Mutating an antibody against Flowering-promoting factor 1

An arginine, flanked in its loop by tyrosines, a glycine, a proline and aspartates, marks the site on rosid Flowering-promoting factor 1 where this antibody Fv is modelled to sit. Every structure and every effect on binding described here comes from computation, and none has been measured.

Target sequence: MSGVWTFKNGVMRLVENPQGETSSRKKALVHLPSGEVVSSYSMLEEILTGLGWERYYGRDPDLFQFHKRSSIDLISLPGDFSKFNSVHMYDIVIKNPNIFHVRDT

Starting antibody: VH: QVQLQQPGADLVRPGVSVKLSCKASGYFSLISTFNWVKQRPGQGLEWIGMIYPYTGTKRLSQKFKDKATLTVDKSSSTAYMQLSSPTSEDSAVYYCARDDPSGGGLAYWGQGTLVTVSA VL: DIVLTQSPASLTVSLGQRATISCRASKSVYRWYANLLEWYQQKPGQPPKLLIYRASYLDSGIPARFSGSGSRTDFTLTINPVEADDVATYYCQQSSSYSETFGGGTKLEIK

Predicted starting complex, target first:
């Protein structure tokens, strides 16, 4: 894994290595308990809700967000699933140990 | 018990900037925002803007971009709104409010500060 | 800015009757699988009080005689049955854009 974890707007984010070309193949977020690729925000919301995450209806209309009431953790995703990329996927992995895995497709 | 404390009143001379405060006490989520709302006597509510207290990131409505400045002091859990160059049009009650992150609505309100701009 | 038009501006009902207040948005307030529209009650000399969030969810401690419905651009607050304590001005609000807005208010009176 190449990149730097940053903290911005209350969120730890992986900033990918700017080598871009090494990622010509798309990455996928795998839900380890089911073995399935996360293919939609509807699926992701169902999984995260089961892990104790709740939707956060914040004041940034471009973000699709989740929080835990007793934690500072915030998952902040682009509203458009087509913009969901490996930076977001690795953030989900770190915040949910042993639940998700990022792989090449 | 969560509370938002605002001074009850502030008498302001025209053209002299005023800084309104809103102190939060009790538990608030770090991702909850401070919001400011204006209400002139006998009139409706106007959203001024909001600020994320943890990062200082802010947004203002177009109407208030050049009128209001939002800041926050995290160590005292206090939000501030500065009104520049006040005129009689700025005489109003100014509320601060905070959202409940789960619902998204402004669940917590201060009692408001009555600002009166007069000579 | 999204304009929220409330109707009627003023409403008079008898105790025990149903009150219906409309809020129409100039642009859809639906984002991320939710209608980002709230309803508030305000009594004279008091701050607004949250009643309904995300169009139809009752805030904690609000009586079930308050309900909200609608989607995207057309929303309704219903009070049934109306009680004396409900004399107030009611506002809708949207938070679906970078510049949030309130409706103009609907004053509810009893008689």
């Amino acid at each position: 894994m190449s990149g730097v974890w940053t903290f911005k707007n209350g969120v730890m984010r992986l900033v990918e290595n700017p080598q871009g070309e090494t990622s010509s193949r798309k990455k996928a977020l795998v839900h380890l308990p089911s073995g399935e690729v996360v293919s939609s925000y509807s699926m992701l919301e169902e999984i995260l809700t089961g892990l104790g995450w709740e939707r956060y209806y914040g004041r940034d209309p471009d973000l699709f967000q989740f929080h835990k009431r007793s934690s500072i953790d915030l998952i902040s995703l682009p509203g458009d699933f087509s913009k969901f990329n490996s930076v977001h996927m690795y953030d989900i992995v770190i915040k949910n140990p042993n639940i998700f895995h990022v792989r090449d497709t | 018990q969560v509370q938002l404390q605002q001074p009850g009143a502030d008498l302001v001379r025209p053209g002299v900037s005023v800084k309104l405060s809103c102190k939060a006490s009790g538990y608030f989520s770090l991702i909850s925002t401070f919001n400011w709302v204006k209400q002139r006597p006998g009139q409706g509510l106007e959203w001024i803007g909001m600020i994320y207290p943890y990062t200082g990131t802010k947004r203002l409505s177009q109407k208030f971009k050049d009128k209001a400045t939002l800041t926050v002091d995290k160590s005292s859990s206090t939000a501030y709104m500065q009104l520049s160059s006040p005129t009689s049009e700025d005489s109003a009650v100014y509320y601060c409010a905070r959202d409940d992150p789960s619902g998204g609505g402004l669940a917590y309100w201060g009692q408001g500060t009555l600002v009166t701009v007069s000579a | 800015d999204i304009v929220l038009t409330q109707s009627p501006a003023s409403l008079t009902v008898s105790l025990g009757q149903r009150a219906t207040i409309s809020c129409r948005a100039s642009k859809s307030v639906y984002r991320w699988y939710a209608n980002l529209l709230e309803w508030y009650q305000q009594k004279p000399g008091q701050p607004p009080k949250l009643l309904i969030y995300r169009a139809s969810y009752l805030d904690s401690g609000i009586p079930a005689r308050f309900s909200g419905s609608g989607s995207r651009t057309d929303f309704t607050l219903t009070i049934n049955p109306v009680e004396a304590d409900d004399v107030a001005t009611y506002y809708c609000q949207q938070s679906s854009s970078y510049s949030e807005t309130f409706g103009g208010g609907t004053k509810l009176e009893i008689k």

Residues are numbered sequentially along each chain, with no antibody numbering scheme. Each mutant is made from the working design, the best so far, and replaces it only if predicted to bind better.

Light-chain E100, in CDR-L3, lies against target R59 and forms a salt bridge with it. Does a mutant with E to Q at position 100 at least match the working design? No, it is predicted to fall short, and it cannot be placed on the target with confidence. Glutamine has nearly the shape of glutamate but no charge, so the salt bridge probably matters.

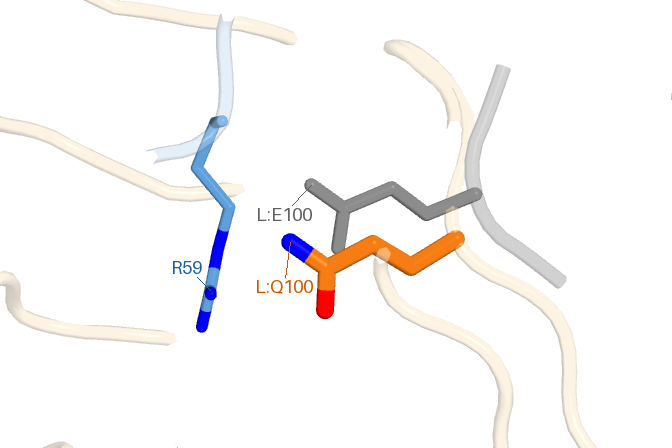
Light-chain E to Q at position 100 beside target R59, with the old side chain gray, the new one orange and target residues blue. Throughout, dashed lines are the polar contacts of just the one model drawn; only those that persist from model to model count as bonds in the text.

In CDR-H3, heavy-chain D99 grazes target R59, and G104 hydrogen-bonds to that arginine through its backbone. Are D to T at position 99 and G to R at position 104 a pair to keep or toss? Toss, since predicted binding worsens and the pose is uncertain. Removing a negative charge and adding a positive one near an arginine could both hurt, but their effects cannot be separated.

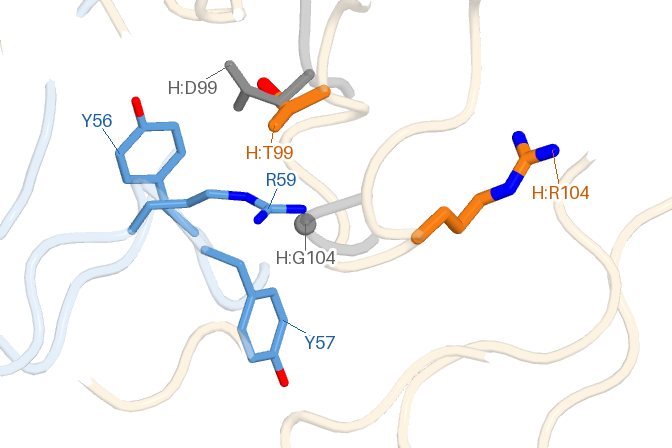
Heavy-chain D to T at position 99 and G to R at position 104, with target Y56, Y57 and R59.

What does heavy-chain G to L at position 104, alone, do to the complex, given the glycine's backbone bond to target R59? It is predicted to weaken it, and no reliable pose emerges. Leucine is uncharged, so the trouble may be its bulk or the loss of glycine's backbone freedom.

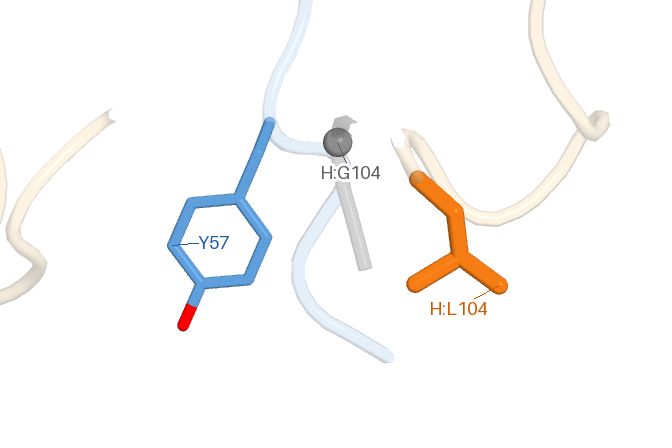
Heavy-chain G to L at position 104, with target Y57.

Heavy-chain S32 has no stable contact with the target, and light-chain S97 only brushes target P61. Would heavy-chain S to Q at position 32, with light-chain S to K at position 97, be a step backward? Yes, predicted binding worsens. The placement is too uncertain to show new contacts, and either longer side chain could be responsible.

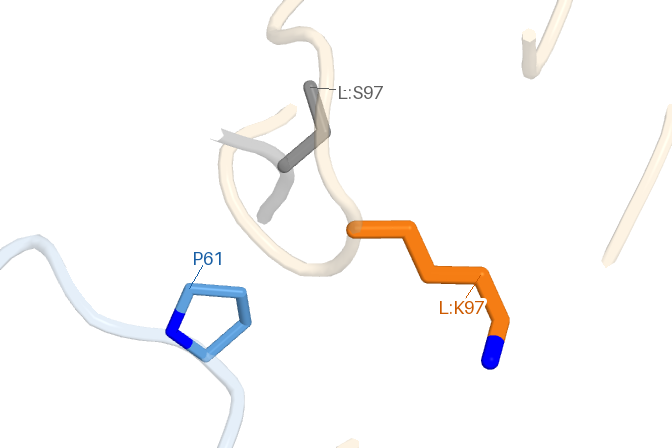
Light-chain S to K at position 97, with target P61.

With light-chain S97 still at the fringe of target P61, how does a mutant with only S to Q at position 97 bind? More weakly than the working design, by prediction, and without a dependable pose. Glutamine is polar like serine, which suggests that its size suits this part of CDR-L3 poorly.

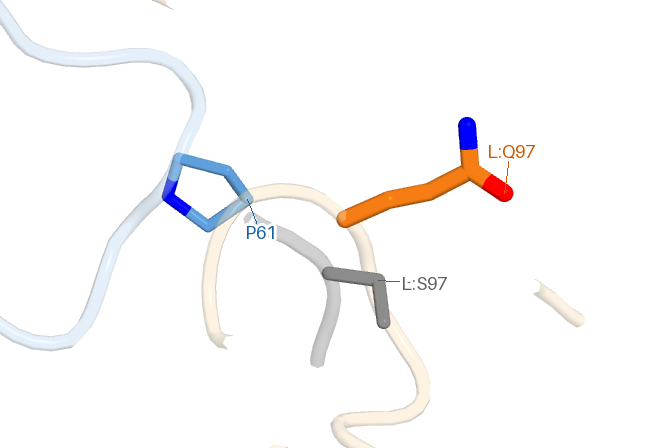
Light-chain S to Q at position 97, with target P61.

Heavy-chain I31, in CDR-H1, packs against target Y56, H67 and L74, and its backbone hydrogen-bonds to Y56. Should I to L at position 31 leave binding intact or change it? The prediction is a change for the better, and this mutant becomes the working design. Leucine keeps the hydrogen bond and the packing on Y56 and L74, but leaves H67, while light-chain A34 loses touch with target Y57. These losses do not explain the gain, though leucine's different branching may fit more comfortably.

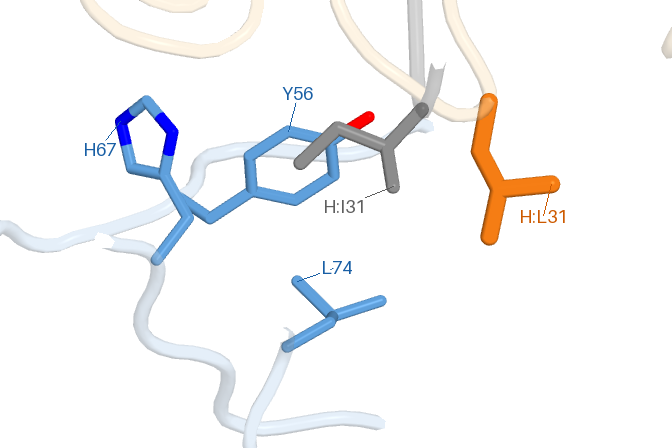
Heavy-chain I to L at position 31, with target Y56, H67 and L74.

Next door, heavy-chain L30 now rests on target L74 and makes a backbone hydrogen bond to target Y56. Does L to E at position 30 clear the bar set by the working design? No, predicted binding is weaker. The glutamate holds no lasting contact with the target, probably because a charged group is a poor partner for this hydrophobic patch.

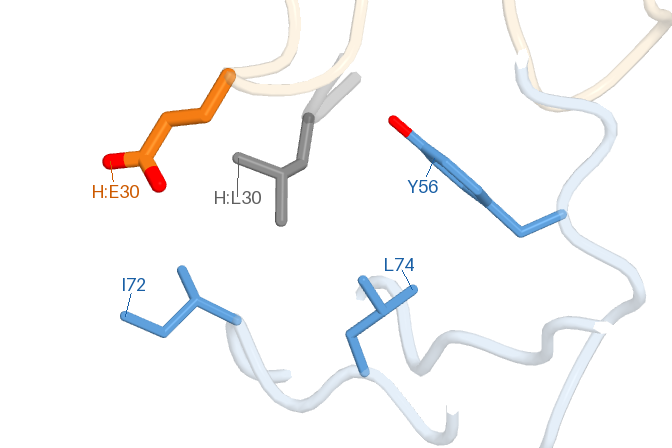
Heavy-chain L to E at position 30, with target Y56, I72 and L74.

Light-chain S97 remains in faint contact with target P61. Is S to M at position 97 one to keep or toss? Toss, as predicted binding worsens greatly and the pose is unresolved. Charged, polar and hydrophobic replacements have now all appeared in poorer mutants. All are longer than serine, so limited room is a plausible cause.

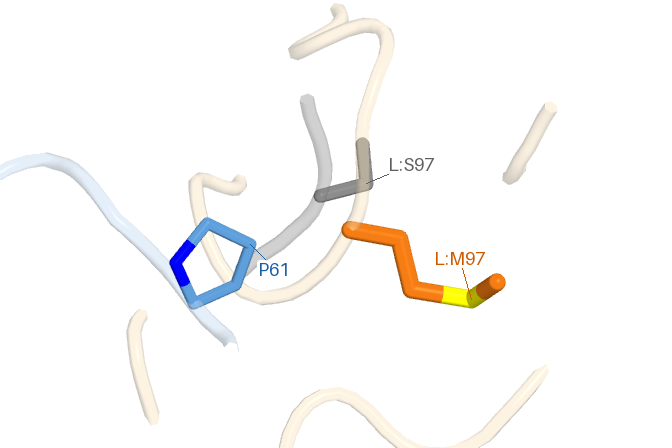
Light-chain S to M at position 97, with target P61.

Heavy-chain D99 now packs against target R59. Light-chain R31, in CDR-L1, lies on target P61, hydrogen-bonds to its backbone and forms a salt bridge with target D62. What do heavy-chain D to N at position 99 and light-chain R to T at position 31 do to the complex? They are predicted to weaken it, leaving no trustworthy pose. Each removes a charge that complements the target, so either or both may be to blame.

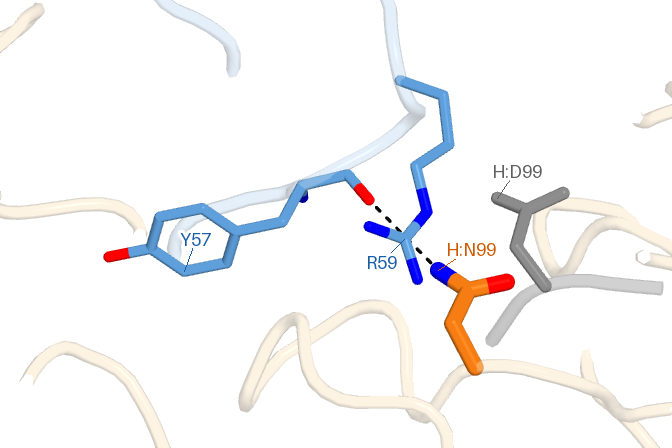
Heavy-chain D to N at position 99, with target Y57 and R59.

Heavy-chain G103 skims target Y57. Light-chain W32 spreads over target P61, D62, L63, F64 and G79, with a backbone hydrogen bond to target R55. Would heavy-chain G to K at position 103, with light-chain W to N at position 32, be a step backward? No, it is a predicted step forward, and both mutations enter the working design. The lysine still only skims Y57. The asparagine keeps the R55 bond, packs only on F64, and hydrogen-bonds to the backbone of P61 and L63. A small amide may suit that exposed backbone, although neither mutation can be credited alone.

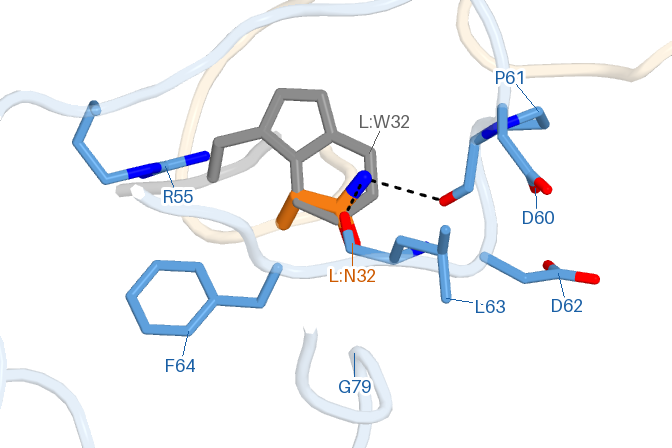
Light-chain W to N at position 32, with target R55, P61, D62, L63, F64 and G79.

Heavy-chain G104 now has just a glancing contact with target Y57. How does a mutant with G to S at position 104 bind? It is predicted to bind more weakly than the working design. Yet the serine packs on Y57 and makes a backbone hydrogen bond to target R59, while heavy-chain M50 gains contact with R59 and heavy-chain S102 bonds to target R69. Added contacts do not account for the loss. Since arginine and leucine here also came with poorer predictions, the loop may need glycine's flexibility.

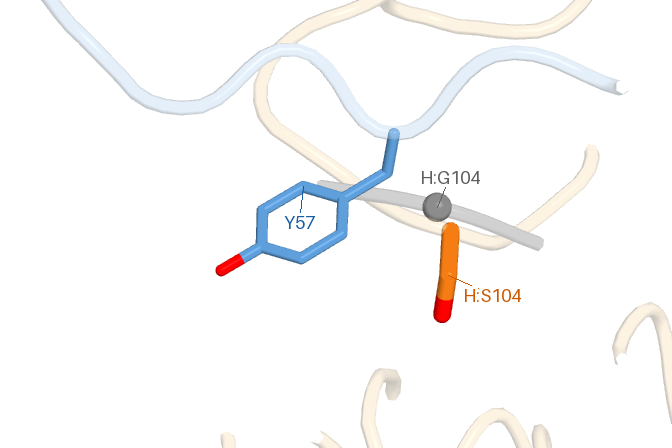
Heavy-chain G to S at position 104, with target Y57.

Heavy-chain G105 lightly touches target R59, and light-chain R54, in CDR-L2, both packs on and hydrogen-bonds to target Y57. Should heavy-chain G to N at position 105, with light-chain R to K at position 54, leave binding intact or change it? They change predicted binding, much for the worse. The asparagine remains marginal, and the lysine packs on Y57 without the hydrogen bond. Heavy-chain T33 and D99 come away from R59, and light-chain N32 loses its bond to target P61. Heavy-chain S102 gains bonds to target E54 and H67, apparently too little compensation. Either mutation could be driving this shift.

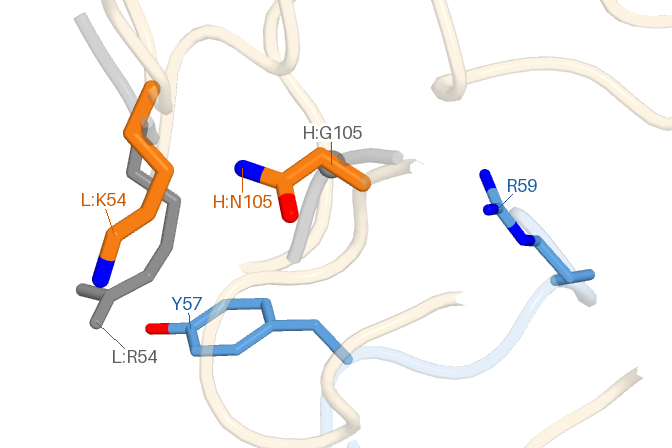
Light-chain R to K at position 54 and heavy-chain G to N at position 105, with target Y57 and R59.

Light-chain Y33 packs against target Y41 and F64. Is a mutant with Y to L at position 33 at least as good as the working design? Yes, it is predicted to surpass it and takes its place. Leucine retains both aromatic partners and also meets target S42. A compact hydrophobic side chain seems to settle against this surface better than the longer tyrosine.

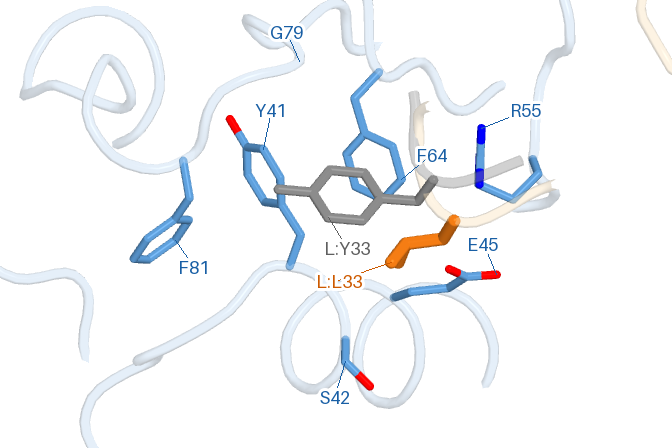
Light-chain Y to L at position 33, with target residues including Y41, S42 and F64.

Light-chain S99 makes no consistent contact with the target. Should S to P at position 99 be kept or tossed? Tossed, because predicted binding worsens. Proline makes no steady contact either, but neighbouring light-chain Y98 loses its hydrogen bonds to target D60 and D62 and its packing on D62, bonding instead to the backbone of target R59. Proline's rigid ring probably reshapes CDR-L3 and redirects the tyrosine.

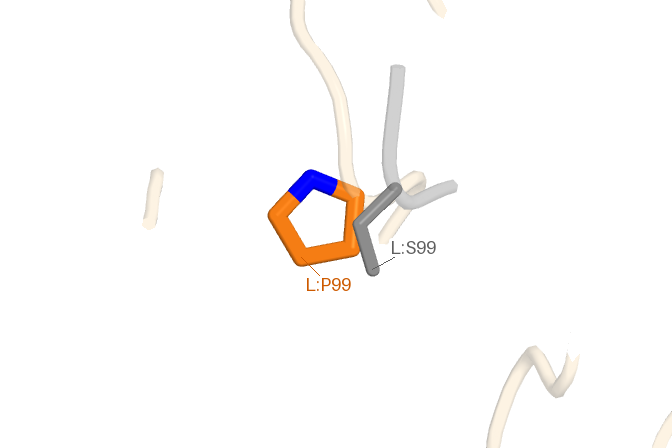
Light-chain S to P at position 99, with no target residue near enough to be drawn.

Light-chain S96 sits at the very edge of target P61. What does S to A at position 96 do to the strength of the complex? Nothing notable is predicted, and the working design keeps its serine. Alanine makes the same slight contact, suggesting that the hydroxyl contributes little.

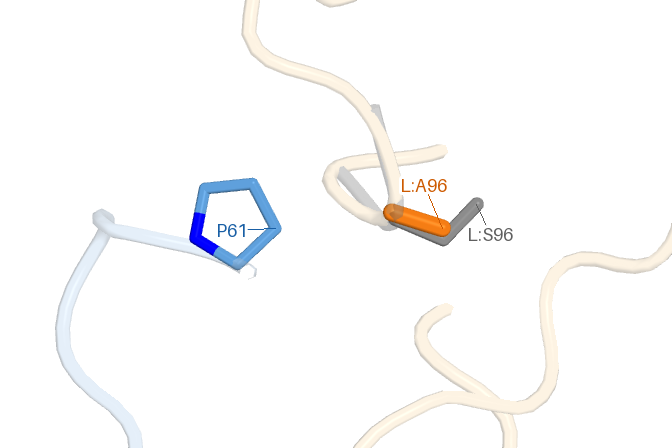
Light-chain S to A at position 96, with target P61.

Heavy-chain S32 now just reaches target Y56. Would S to K at position 32 be a step backward? Yes, binding is predicted to worsen. Lysine touches Y56 just as faintly, so the contacts offer no explanation. Together with the earlier mutant carrying glutamine here, this hints that long side chains fit poorly.

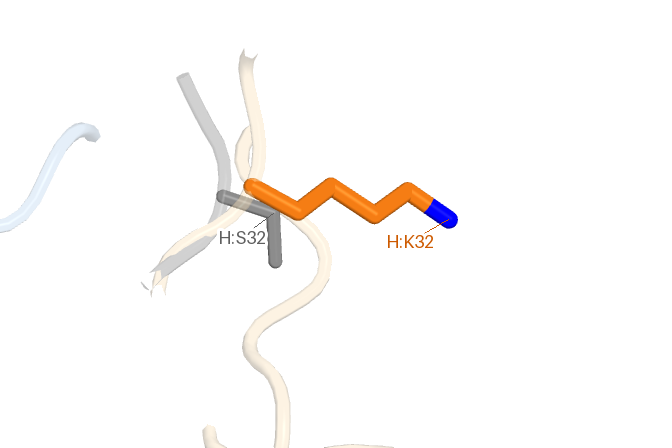
Heavy-chain S to K at position 32, with no target residue close enough to be shown.

Heavy-chain P101 packs on target Y56 and shares a backbone-to-backbone hydrogen bond with target Y57. How does a mutant with P to K at position 101 bind? Far more weakly than the working design, according to the prediction. Both contacts survive, so they do not reveal why. One possibility is that a positive charge is unwelcome against Y56, with target H67 and R69 nearby.

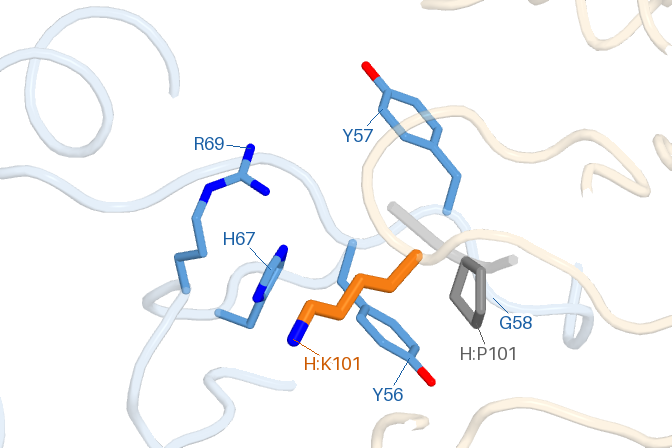
Heavy-chain P to K at position 101, with target Y56, Y57, G58, H67 and R69.

Heavy-chain Y52, in CDR-H2, hydrogen-bonds to the backbone of target D60, while heavy-chain P101 holds target Y56 and Y57 as before. Should Y to H at position 52, with P to I at position 101, leave binding intact or change it? They change predicted binding for the better, and both are carried forward. The histidine hydrogen-bonds to Y56. The isoleucine keeps proline's contacts and adds packing on target H67. Heavy-chain R59 also packs on D60, and heavy-chain S102 bonds to target E54 and H67. An uncharged, branched side chain may fill the space where lysine fared badly, but the gain belongs to the pair.

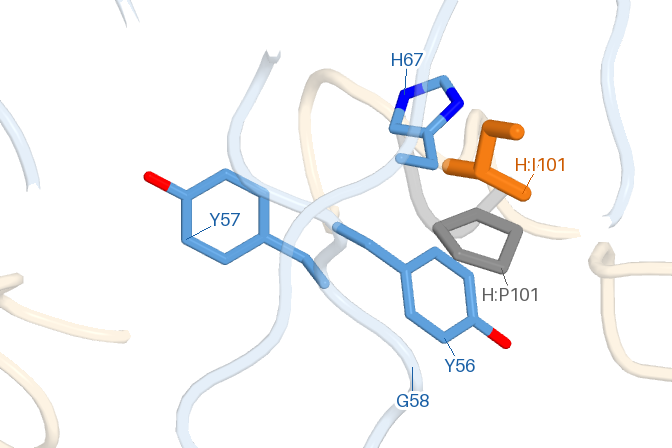
Heavy-chain P to I at position 101, with target Y56, Y57, G58 and H67.

This mutant is the best design overall, with a confidently modelled interface and far better predicted binding than the starting antibody. Its new residues are heavy-chain L31, H52, I101 and K103, and light-chain N32 and L33.

Final antibody: VH: QVQLQQPGADLVRPGVSVKLSCKASGYFSLLSTFNWVKQRPGQGLEWIGMIHPYTGTKRLSQKFKDKATLTVDKSSSTAYMQLSSPTSEDSAVYYCARDDISKGGLAYWGQGTLVTVSA VL: DIVLTQSPASLTVSLGQRATISCRASKSVYRNLANLLEWYQQKPGQPPKLLIYRASYLDSGIPARFSGSGSRTDFTLTINPVEADDVATYYCQQSSSYSETFGGGTKLEIK

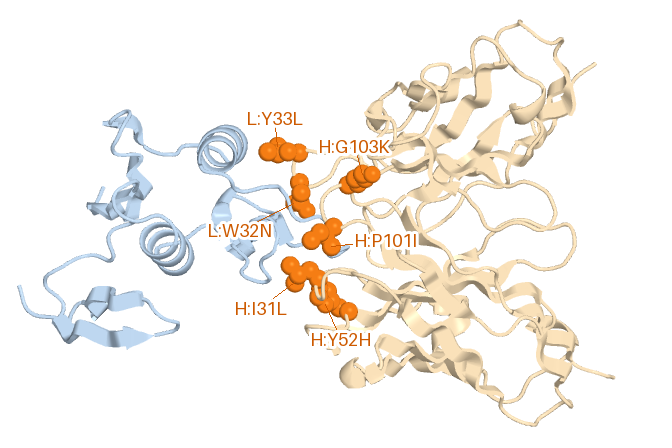
The whole final complex, with the target pale blue, the antibody pale orange and the side chains that differ from the start as orange spheres.

The predictions favor a binder that complements the charges of the target's central loop. Target R59 wants acidic neighbours, most clearly light-chain E100 and perhaps heavy-chain D99. Target D60 and D62 pair with heavy-chain R59 and light-chain R31 respectively, and both hydrogen-bond to light-chain Y98. Light-chain R54 holds target Y57, and a small amide at light-chain position 32 suits the backbone of target P61 and L63, though neither position was changed alone.

On either side, the predictions favor medium-sized hydrophobic side chains: leucines at heavy-chain positions 30 and 31 for the patch around target Y56, I72 and L74, and leucine at light-chain position 33 for target Y41, S42 and F64. Heavy-chain I101 and H52, introduced together, complete the contacts around Y56.

They disfavor an acid at heavy-chain position 30, lysine at heavy-chain position 101, replacement of heavy-chain G104, long side chains at heavy-chain position 32 or light-chain position 97, and proline at light-chain position 99. Small residues that scarcely meet the target are often best left small, since they may shape the loops that do.